The target was signal peptidase I from Gammaproteobacteria.

Target sequence: MGLLAAIMLAVYLANPFGTASLDPRARLLGVALYKIPSRSMEPTLQQGDFILANAARYAFADPQVGDLVVFRFPPQRSIAYVKRIAGIPGDRVRIDGGRLYVNERPVTEPYLAQQALRQPESLRMAERTVPAGQYFMLGDNRDNSNDSRYWGYVPRADLVGRVFAVWYAEDTRRIGSVR

Starting nanobody (VHH), numbered sequentially along the chain: QVQLVESGGGLVQAGGSLRLSCAASGLTLSTHFTAWFRRAPGKEREFVAAISPGRGSTYYADSVKGRFTISRDHAKNTVSLQMNSLRPEDTAVYYCAASEPPEDLRLRRPGDYDYWGQGTRVTVSA

Predicted structure:
Amino acid sequence: MGLLAAIMLAVYLANPFGTASLDPRARLLGVALYKIPSRSMEPTLQQGDFILANAARYAFADPQVGDLVVFRFPPQRSIAYVKRIAGIPGDRVRIDGGRLYVNERPVTEPYLAQQALRQPESLRMAERTVPAGQYFMLGDNRDNSNDSRYWGYVPRADLVGRVFAVWYAEDTRRIGSVR
Amino acid sequence: QVQLVESGGGLVQAGGSLRLSCAASGLTLSTHFTAWFRRAPGKEREFVAAISPGRGSTYYADSVKGRFTISRDHAKNTVSLQMNSLRPEDTAVYYCAASEPPEDLRLRRPGDYDYWGQGTRVTVSA
Repeated sequence: MGLLAAIMLAVYLANPFGTASLDPRARLLGVALYKIPSRSMEPTLQQGDFILANAARYAFADPQVGDLVVFRFPPQRSIAYVKRIAGIPGDRVRIDGGRLYVNERPVTEPYLAQQALRQPESLRMAERTVPAGQYFMLGDNRDNSNDSRYWGYVPRADLVGRVFAVWYAEDTRRIGSVR
Repeated sequence: QVQLVESGGGLVQAGGSLRLSCAASGLTLSTHFTAWFRRAPGKEREFVAAISPGRGSTYYADSVKGRFTISRDHAKNTVSLQMNSLRPEDTAVYYCAASEPPEDLRLRRPGDYDYWGQGTRVTVSA
């Protein structure tokens, strides 16, 4: 039936979820699948984990500080990254003593508890104001993360979706919901 | 085929200046981490300076901060290191290195860089 195919193509091109993904599953079904290739989100996500992201999420809600997101890497948009939002539009974001502050309030970051932060950019970052329509990203593995501290902000149009689950992990106890 | 070629090394007196250049072929430097490392005789490679992809935030070893400036020329696909107020302890072979832009941080560790040049010798006489 050519009508169904034409409808699916039109929906794909219209991209009603507003996802940065070009994958039909993301654009038509709101689901993005991604294999974690790095250690930058340890301990929350491990290298080799397979994750699920809700690619429809940000059509219905705004991204928030603390969201795990898949996005296109702005310096080279063919590459997808996974990071945690540390600042939304208008937020003032700084790091002092290894502690993240958003609008002068400390952010609870339990994934840092067992990390001995050593990089200067993990211990201190001068205050930045997040521009309109853009987001500031940090990796949970703070010393080993190529994130907004080094390459700047992510436009909303580059967001693929919000990560909500690990569906495969070497340690099966880690399969399930993730925050 | 990726190649990095350094140039600009030479002999200079203490207090003098040199500008090193690194020309890249087979990759676009503005989308890669690029760094300068140096190796003095009998020593291991030491981080000197790095420039990140995109906006090009710059990072320096404490021993060179305020004296050296790393910069990138997108049009020429080159990265340069301006070295001012040179000291005899800056004597070394200087290497240009580049890394694919991984999710992991690659600024200061030589083992994490994928591409290396052959090096250019800088000698600073007393």

All structures and binding outcomes described here came from computational prediction, and none was measured experimentally.

## Variant 1: Ser52Ile/Pro102Gln/Glu103Ile

Ser52Ile/Pro102Gln/Glu103Ile, with one edit in CDR2 and two in CDR3, was predicted to destabilize the complex strongly relative to the starting design, which served as the initial baseline. Binder Ser52 had rested against target Tyr150 and hydrogen-bonded to its backbone. In CDR3, Pro102 had made backbone hydrogen bonds to target Tyr81 and Asn146, while Glu103 had bonded to target Ser38, Val82, Lys83 and Asn146. The variant had no reliable binding pose. Losing two hydrogen-bonding side chains plausibly contributed, but the three effects could not be separated, and the edits were discarded.

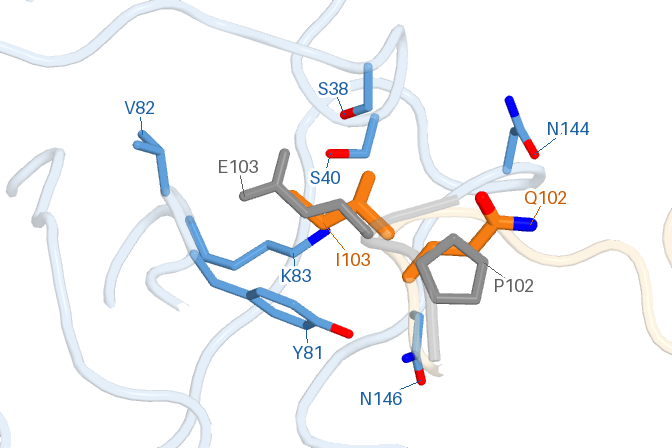
Glu103Ile and Pro102Gln overlaid on the baseline pose, with old side chains in gray, new ones in orange and target residues, including Ser38, Tyr81 and Asn146, in blue. In every panel, a dashed line is a polar contact in that particular model; the text counts only contacts that most of the models share.

## Variant 2: Glu103Phe

The single CDR3 edit Glu103Phe was predicted to destabilize the complex and was not kept. The binder's glutamate had lain against target Pro37 and Tyr81 while hydrogen-bonding to target Ser38 and the Val82 backbone. Phenylalanine offers a packing surface but cannot replace those side-chain bonds, and the variant could not be placed with confidence. This site therefore appeared to suit a polar group better than a bulky ring.

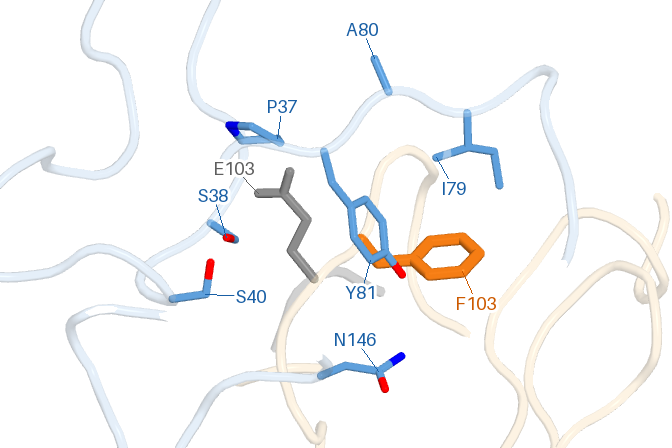
Glu103Phe with target residues including Pro37, Ser38, Ser40 and Tyr81.

## Variant 3: His32Tyr/Asp104Ser/Leu105Arg

Destabilization was predicted for His32Tyr/Asp104Ser/Leu105Arg, so the baseline stood. His32 in CDR1 had made no consistent contact. In CDR3, Asp104 had hydrogen-bonded to the backbone of target Arg39 and Ser40, and Leu105 had fitted against target Asn144, Ser145 and Tyr150. Serine may have been too short to replace the aspartate, and arginine put a long, charged side chain at a packing position. With three simultaneous edits and no dependable pose, neither explanation could be singled out.

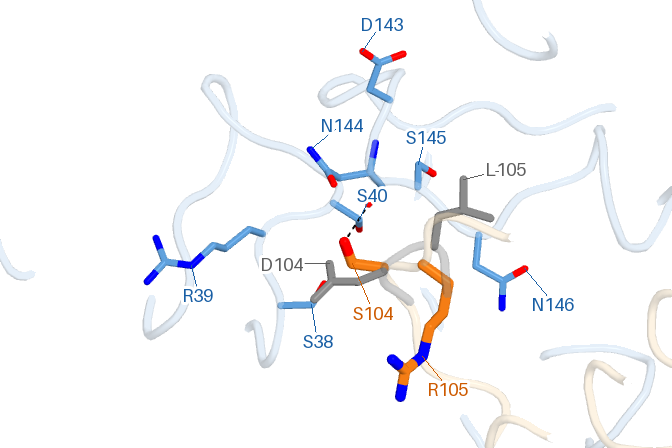
Asp104Ser and Leu105Arg with target Ser38 to Ser40 and Asp143 to Asn146.

## Variant 4: Leu107Val

Leu107Val, in CDR3, was predicted to make the complex less stable and was dropped. Binder Leu107 had leaned on target Tyr150, whereas the valine variant's position on the target was uncertain. Valine is also hydrophobic, but it is shorter and branches closer to the backbone, which suggested that reach and shape mattered for this contact.

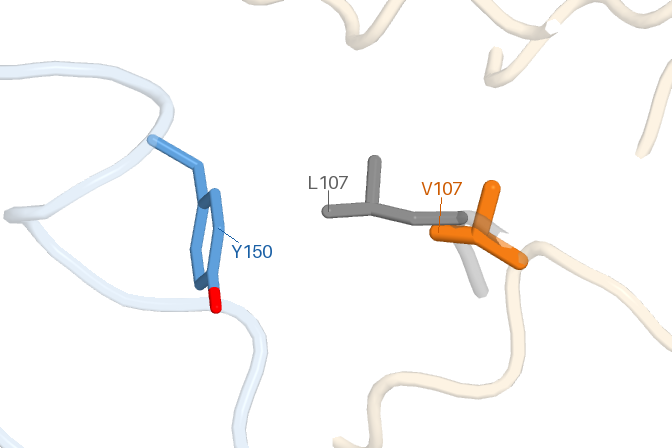
Leu107Val beside target Tyr150.

## Variant 5: Tyr59Ile

The CDR2 edit Tyr59Ile left the predicted stability of the complex essentially unchanged. Isoleucine packed against target Glu121 and Tyr150, as the tyrosine had. Nearby, binder Arg55 gained a contact with target Trp151, and binder Ser57 gained one with target Tyr150. The aromatic ring and hydroxyl thus seemed dispensable when another sizeable hydrophobic side chain took their place. The added contacts brought no clear advantage, and the baseline retained Tyr59.

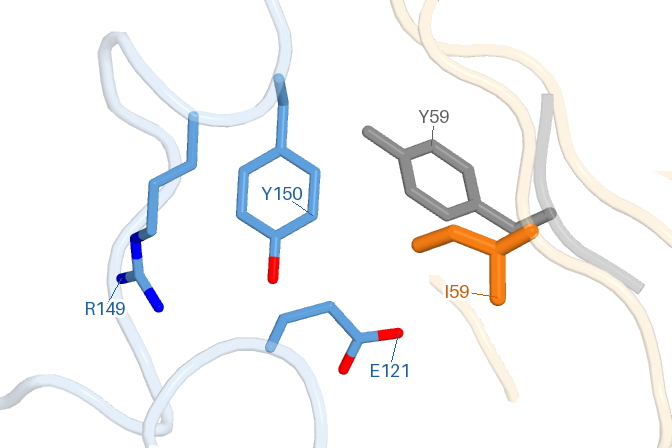
Tyr59Ile with target Glu121, Arg149 and Tyr150.

## Variant 6: Arg108Leu

With Arg108Leu in CDR3, the complex was predicted to be destabilized. The binder's arginine had formed a salt bridge with target Glu121, a pairing that uncharged leucine cannot make. Loss of this attraction was the likeliest explanation, although the variant yielded no trustworthy pose in which to examine it. The edit was not carried forward.

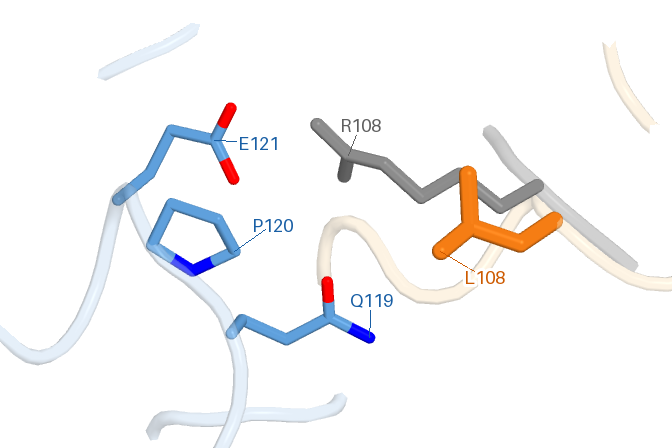
Arg108Leu overlaid on the baseline pose, with target Gln119, Pro120 and Glu121.

## Variant 7: Phe33Leu/Tyr59Leu/Pro101Leu

Phe33Leu/Tyr59Leu/Pro101Leu put a leucine in each CDR and was predicted to destabilize the complex. Binder Phe33 had contacted target Asn146, and binder Tyr59 had contacted target Glu121 and Tyr150. Binder Pro101 had sat against target Phe73 and made a backbone hydrogen bond to target Tyr81. No well-defined binding mode emerged, and the edits were set aside. The earlier tolerance of isoleucine at position 59 hinted that the other two edits mattered more, but none of these leucines was tested alone.

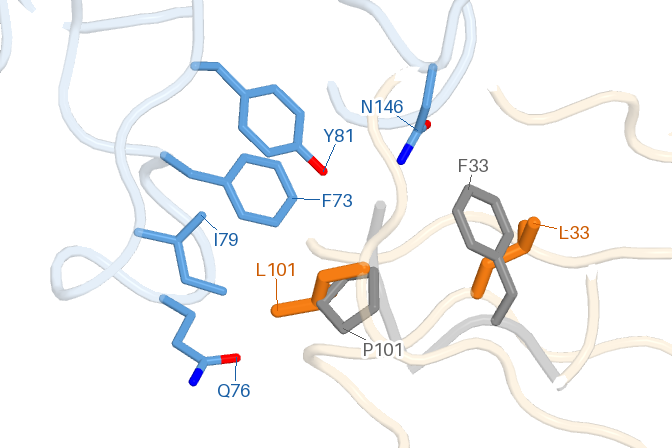
Pro101Leu and Phe33Leu with target Phe73, Gln76, Ile79, Tyr81 and Asn146.

## Variant 8: Arg108Trp

The prediction for Arg108Trp in CDR3 was a destabilized complex, and arginine was retained. Tryptophan is large and can donate a hydrogen bond, but it cannot reproduce the salt bridge to target Glu121. As with leucine, the binder's placement became unreliable. Together, the two replacements suggested that this position depended on positive charge more than on bulk.

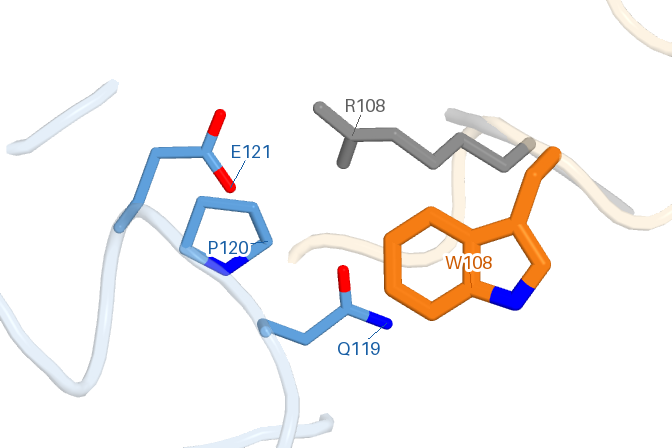
Arg108Trp superimposed on the baseline pose, with target Gln119, Pro120 and Glu121.

## Variant 9: Leu105Pro

Leu105Pro, within CDR3, was predicted to destabilize the complex and was discarded. Besides packing against target Asn144, Ser145 and Tyr150, the leucine had used its backbone to hydrogen-bond with target Asn144. Proline has less reach, lacks a backbone amide hydrogen and restricts the shape of a loop. Any of these could have interfered, but the modelled pose was too uncertain to distinguish them.

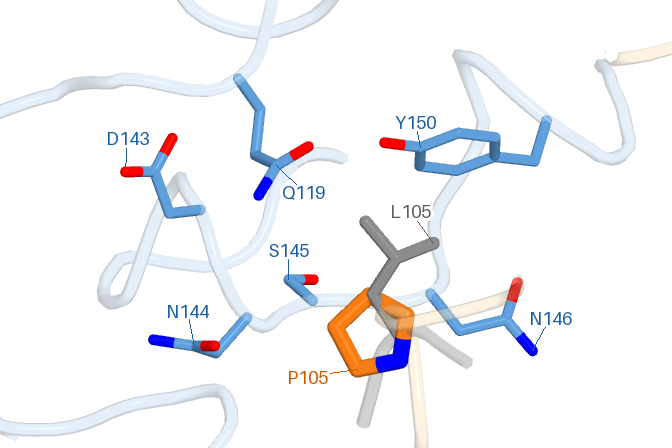
Leu105Pro with target residues including Asn144, Ser145 and Tyr150.

## Variant 10: Leu105Ser

At the same CDR3 position, Leu105Ser had a destabilizing predicted effect, leaving the baseline unchanged. The leucine's contacts with target Asn144, Ser145 and Tyr150 gave way to a poorly defined interface. Because serine keeps an ordinary backbone, proline's unusual geometry could not account for both results. The simpler inference was that position 105 needed a substantial hydrophobic side chain, even beside a polar target loop.

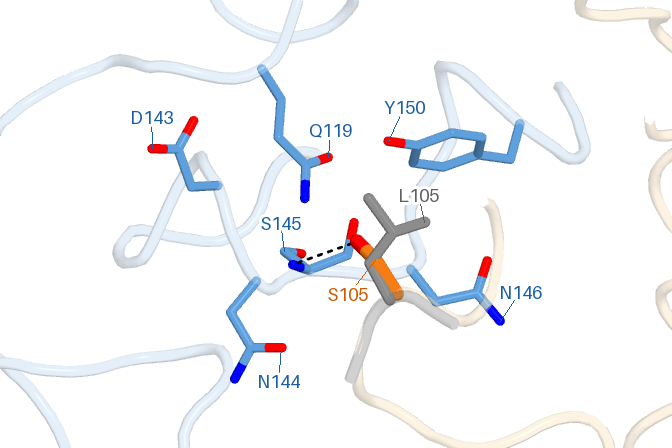
Leu105Ser with target Gln119, Asp143 to Asn146 and Tyr150.

## Variant 11: Leu107Pro

A less stable complex was predicted for the CDR3 edit Leu107Pro, which was not adopted. The leucine had packed against target Tyr150, and no convincing pose was found with proline. Proline may have distorted the loop, but it also shares valine's shorter reach. Both results were consistent with a need to extend a nonpolar side chain as far as that tyrosine.

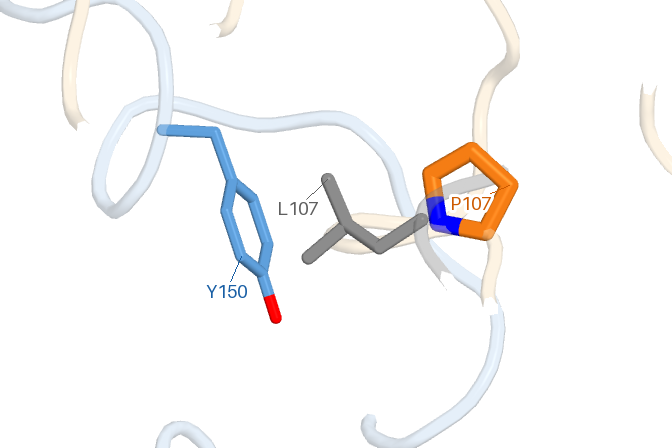
Leu107Pro overlaid on the baseline pose beside target Tyr150.

## Variant 12: Arg106Asn

Arg106Asn, in CDR3, was predicted to stabilize the complex. The binder's arginine had lacked a steady partner, whereas asparagine settled against target Gln119. A compact, neutral amide may have fitted this polar surface better than a long, flexible, charged side chain. The contrast with binder Arg108 suggested that an arginine's value depended on having a partner within reach. This variant became the baseline.

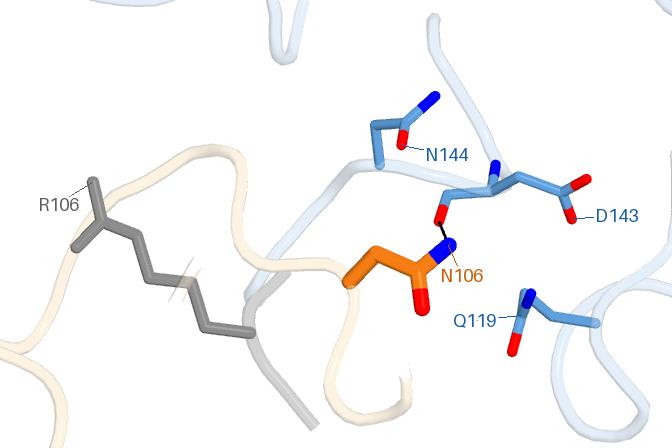
Arg106Asn with target Gln119, Asp143 and Asn144.

## Variant 13: Arg55Gly/Asn106Phe/Leu107Val

Arg55Gly/Asn106Phe/Leu107Val, spanning CDR2 and CDR3, was predicted to destabilize the complex severely. Binder Arg55 had lain near the like charge of target Arg128, while binder Asn106 and Leu107 had contacted target Gln119 and Tyr150, respectively. The variant could not be positioned reliably. Any relief of repulsion was apparently outweighed by changes to the two packing residues or by glycine's flexibility. Leu107Val had been unfavorable alone, but its share of this larger loss was unknown. None of the edits was kept.

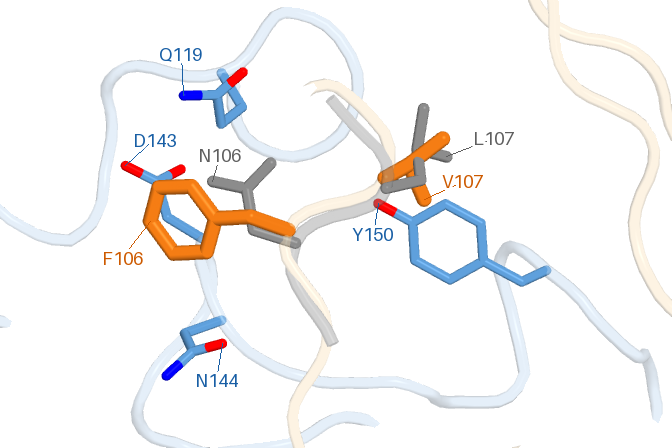
Asn106Phe and Leu107Val with target Gln119, Asp143, Asn144 and Tyr150.

## Variant 14: Tyr59Asp

For Tyr59Asp in CDR2, the predicted destabilization was large, and the edit was rejected. In the baseline, the tyrosine had packed against target Glu121 and Tyr150 and hydrogen-bonded to the backbone of target Arg149. The aspartate variant gave no credible pose. Since isoleucine had been tolerated, loss of the hydroxyl alone was an unlikely cause. More probably, aspartate removed hydrophobic surface while bringing a negative charge close to target Glu121.

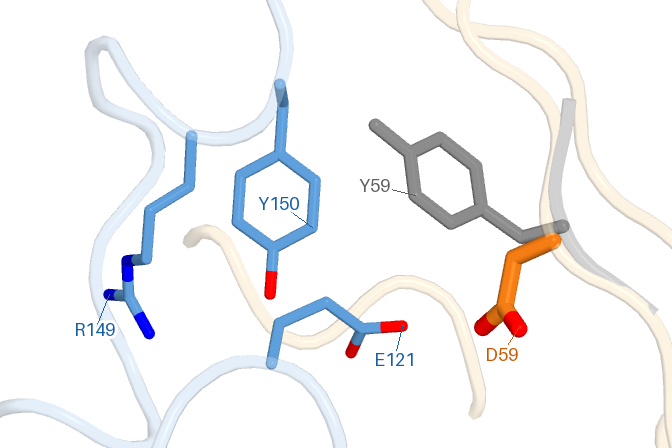
Tyr59Asp superimposed on the baseline pose, with target Glu121, Arg149 and Tyr150.

## Variant 15: Pro102Ala

The CDR3 edit Pro102Ala was predicted to stabilize the complex greatly. Alanine preserved the proline's backbone hydrogen bonds to target Tyr81 and Asn146, and the new contacts appeared further along the loop. Binder Glu103 gained a hydrogen bond to target Ser40, and binder Leu105 gained packing against target Asn146. Removing the proline ring may have let the loop settle more closely onto the target. The edit joined Arg106Asn in the baseline.

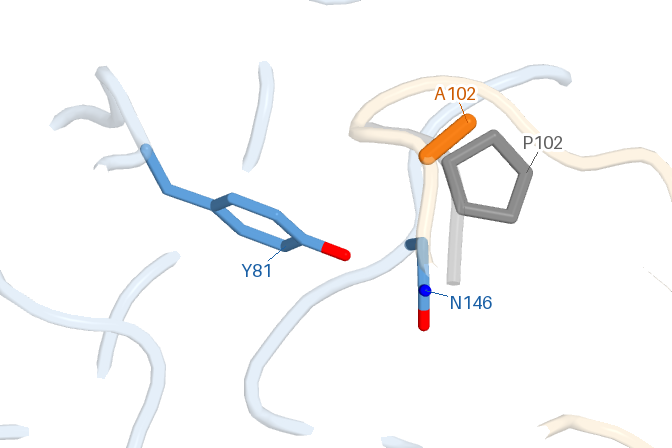
Pro102Ala with target Tyr81 and Asn146.

## Variant 16: His32Arg/Arg55Ile/Leu105Ile

Stabilization was predicted for His32Arg/Arg55Ile/Leu105Ile, which altered all three CDRs and became the baseline. Binder His32 had only grazed target Gln76, and its replacement found no lasting contact. Binder Arg55 had packed against target Trp151 while lying close to target Arg128. Isoleucine removed that pairing of like charges and contacted both target Tyr150 and Trp151. Binder Ile105 kept the backbone bond to target Asn144 and the packing against target Asn146, but lost a backbone bond to target Ser145.

Elsewhere, binder Pro101 lost contact with target Phe73, and binder Glu103 lost its bonds to target Ser38 and Val82. A better hydrophobic match at position 55 could have offset these losses, but no variant isolated that edit, so the gain could be assigned only to the combination.

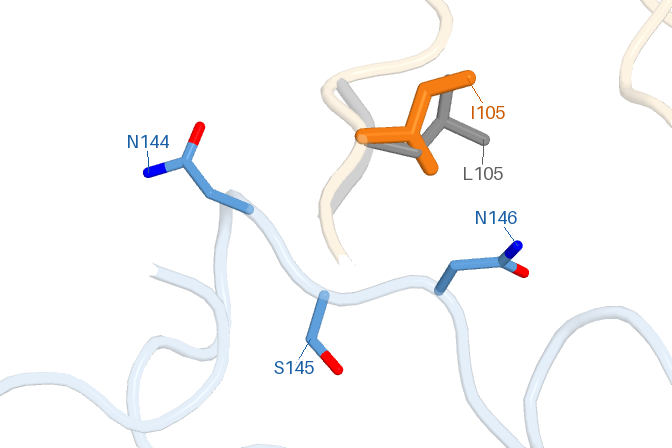
Leu105Ile with target Asn144, Ser145 and Asn146.

## Final design

The best design combined His32Arg/Arg55Ile/Pro102Ala/Leu105Ile/Arg106Asn. It was predicted to form a far more stable complex than the starting nanobody, and its interface was modelled with confidence.

Final sequence: QVQLVESGGGLVQAGGSLRLSCAASGLTLSTRFTAWFRRAPGKEREFVAAISPGIGSTYYADSVKGRFTISRDHAKNTVSLQMNSLRPEDTAVYYCAASEPAEDINLRRPGDYDYWGQGTRVTVSA

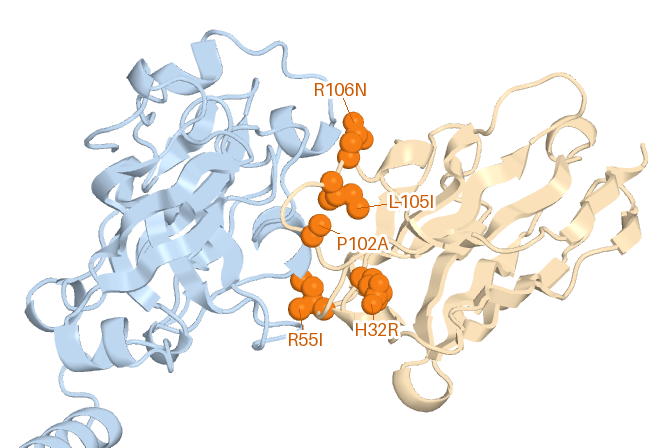
The whole final complex, with the target in pale blue, the binder in pale orange and side chains that differ from the start as orange spheres.

## What the predictions favored

Binder CDR3 positions 101 to 109 carried most of the interface, with backbone hydrogen bonds to target Tyr81, Lys83, Asn144 and Asn146. Within this loop, the predictions favored alanine over proline at 102 and retained acidic Glu103 and Asp104 against the target loop from Pro37 to Ser40, although Asp104 was never edited alone. They also favored leucine or isoleucine at 105, a compact amide at 106 beside target Gln119, leucine at 107 against target Tyr150, and arginine at 108 to pair with target Glu121.

Target Tyr150 was the other focus, contacted in the final design by binder Phe33, Ser52, Ile55 and Tyr59 as well as Leu107. The favored arrangement surrounded it with hydrophobic side chains, accepting tyrosine or isoleucine at 59, while the small Ser52 hydrogen-bonded to its backbone.

The predictions disfavored aspartate at binder position 59, hydrophobic replacements for Glu103 or Arg108, serine or proline at 105, and valine or proline at 107. Overall, they favored preserving side chains with well-matched partners and editing those that lacked a partner, faced a like charge or bound mainly through their backbone.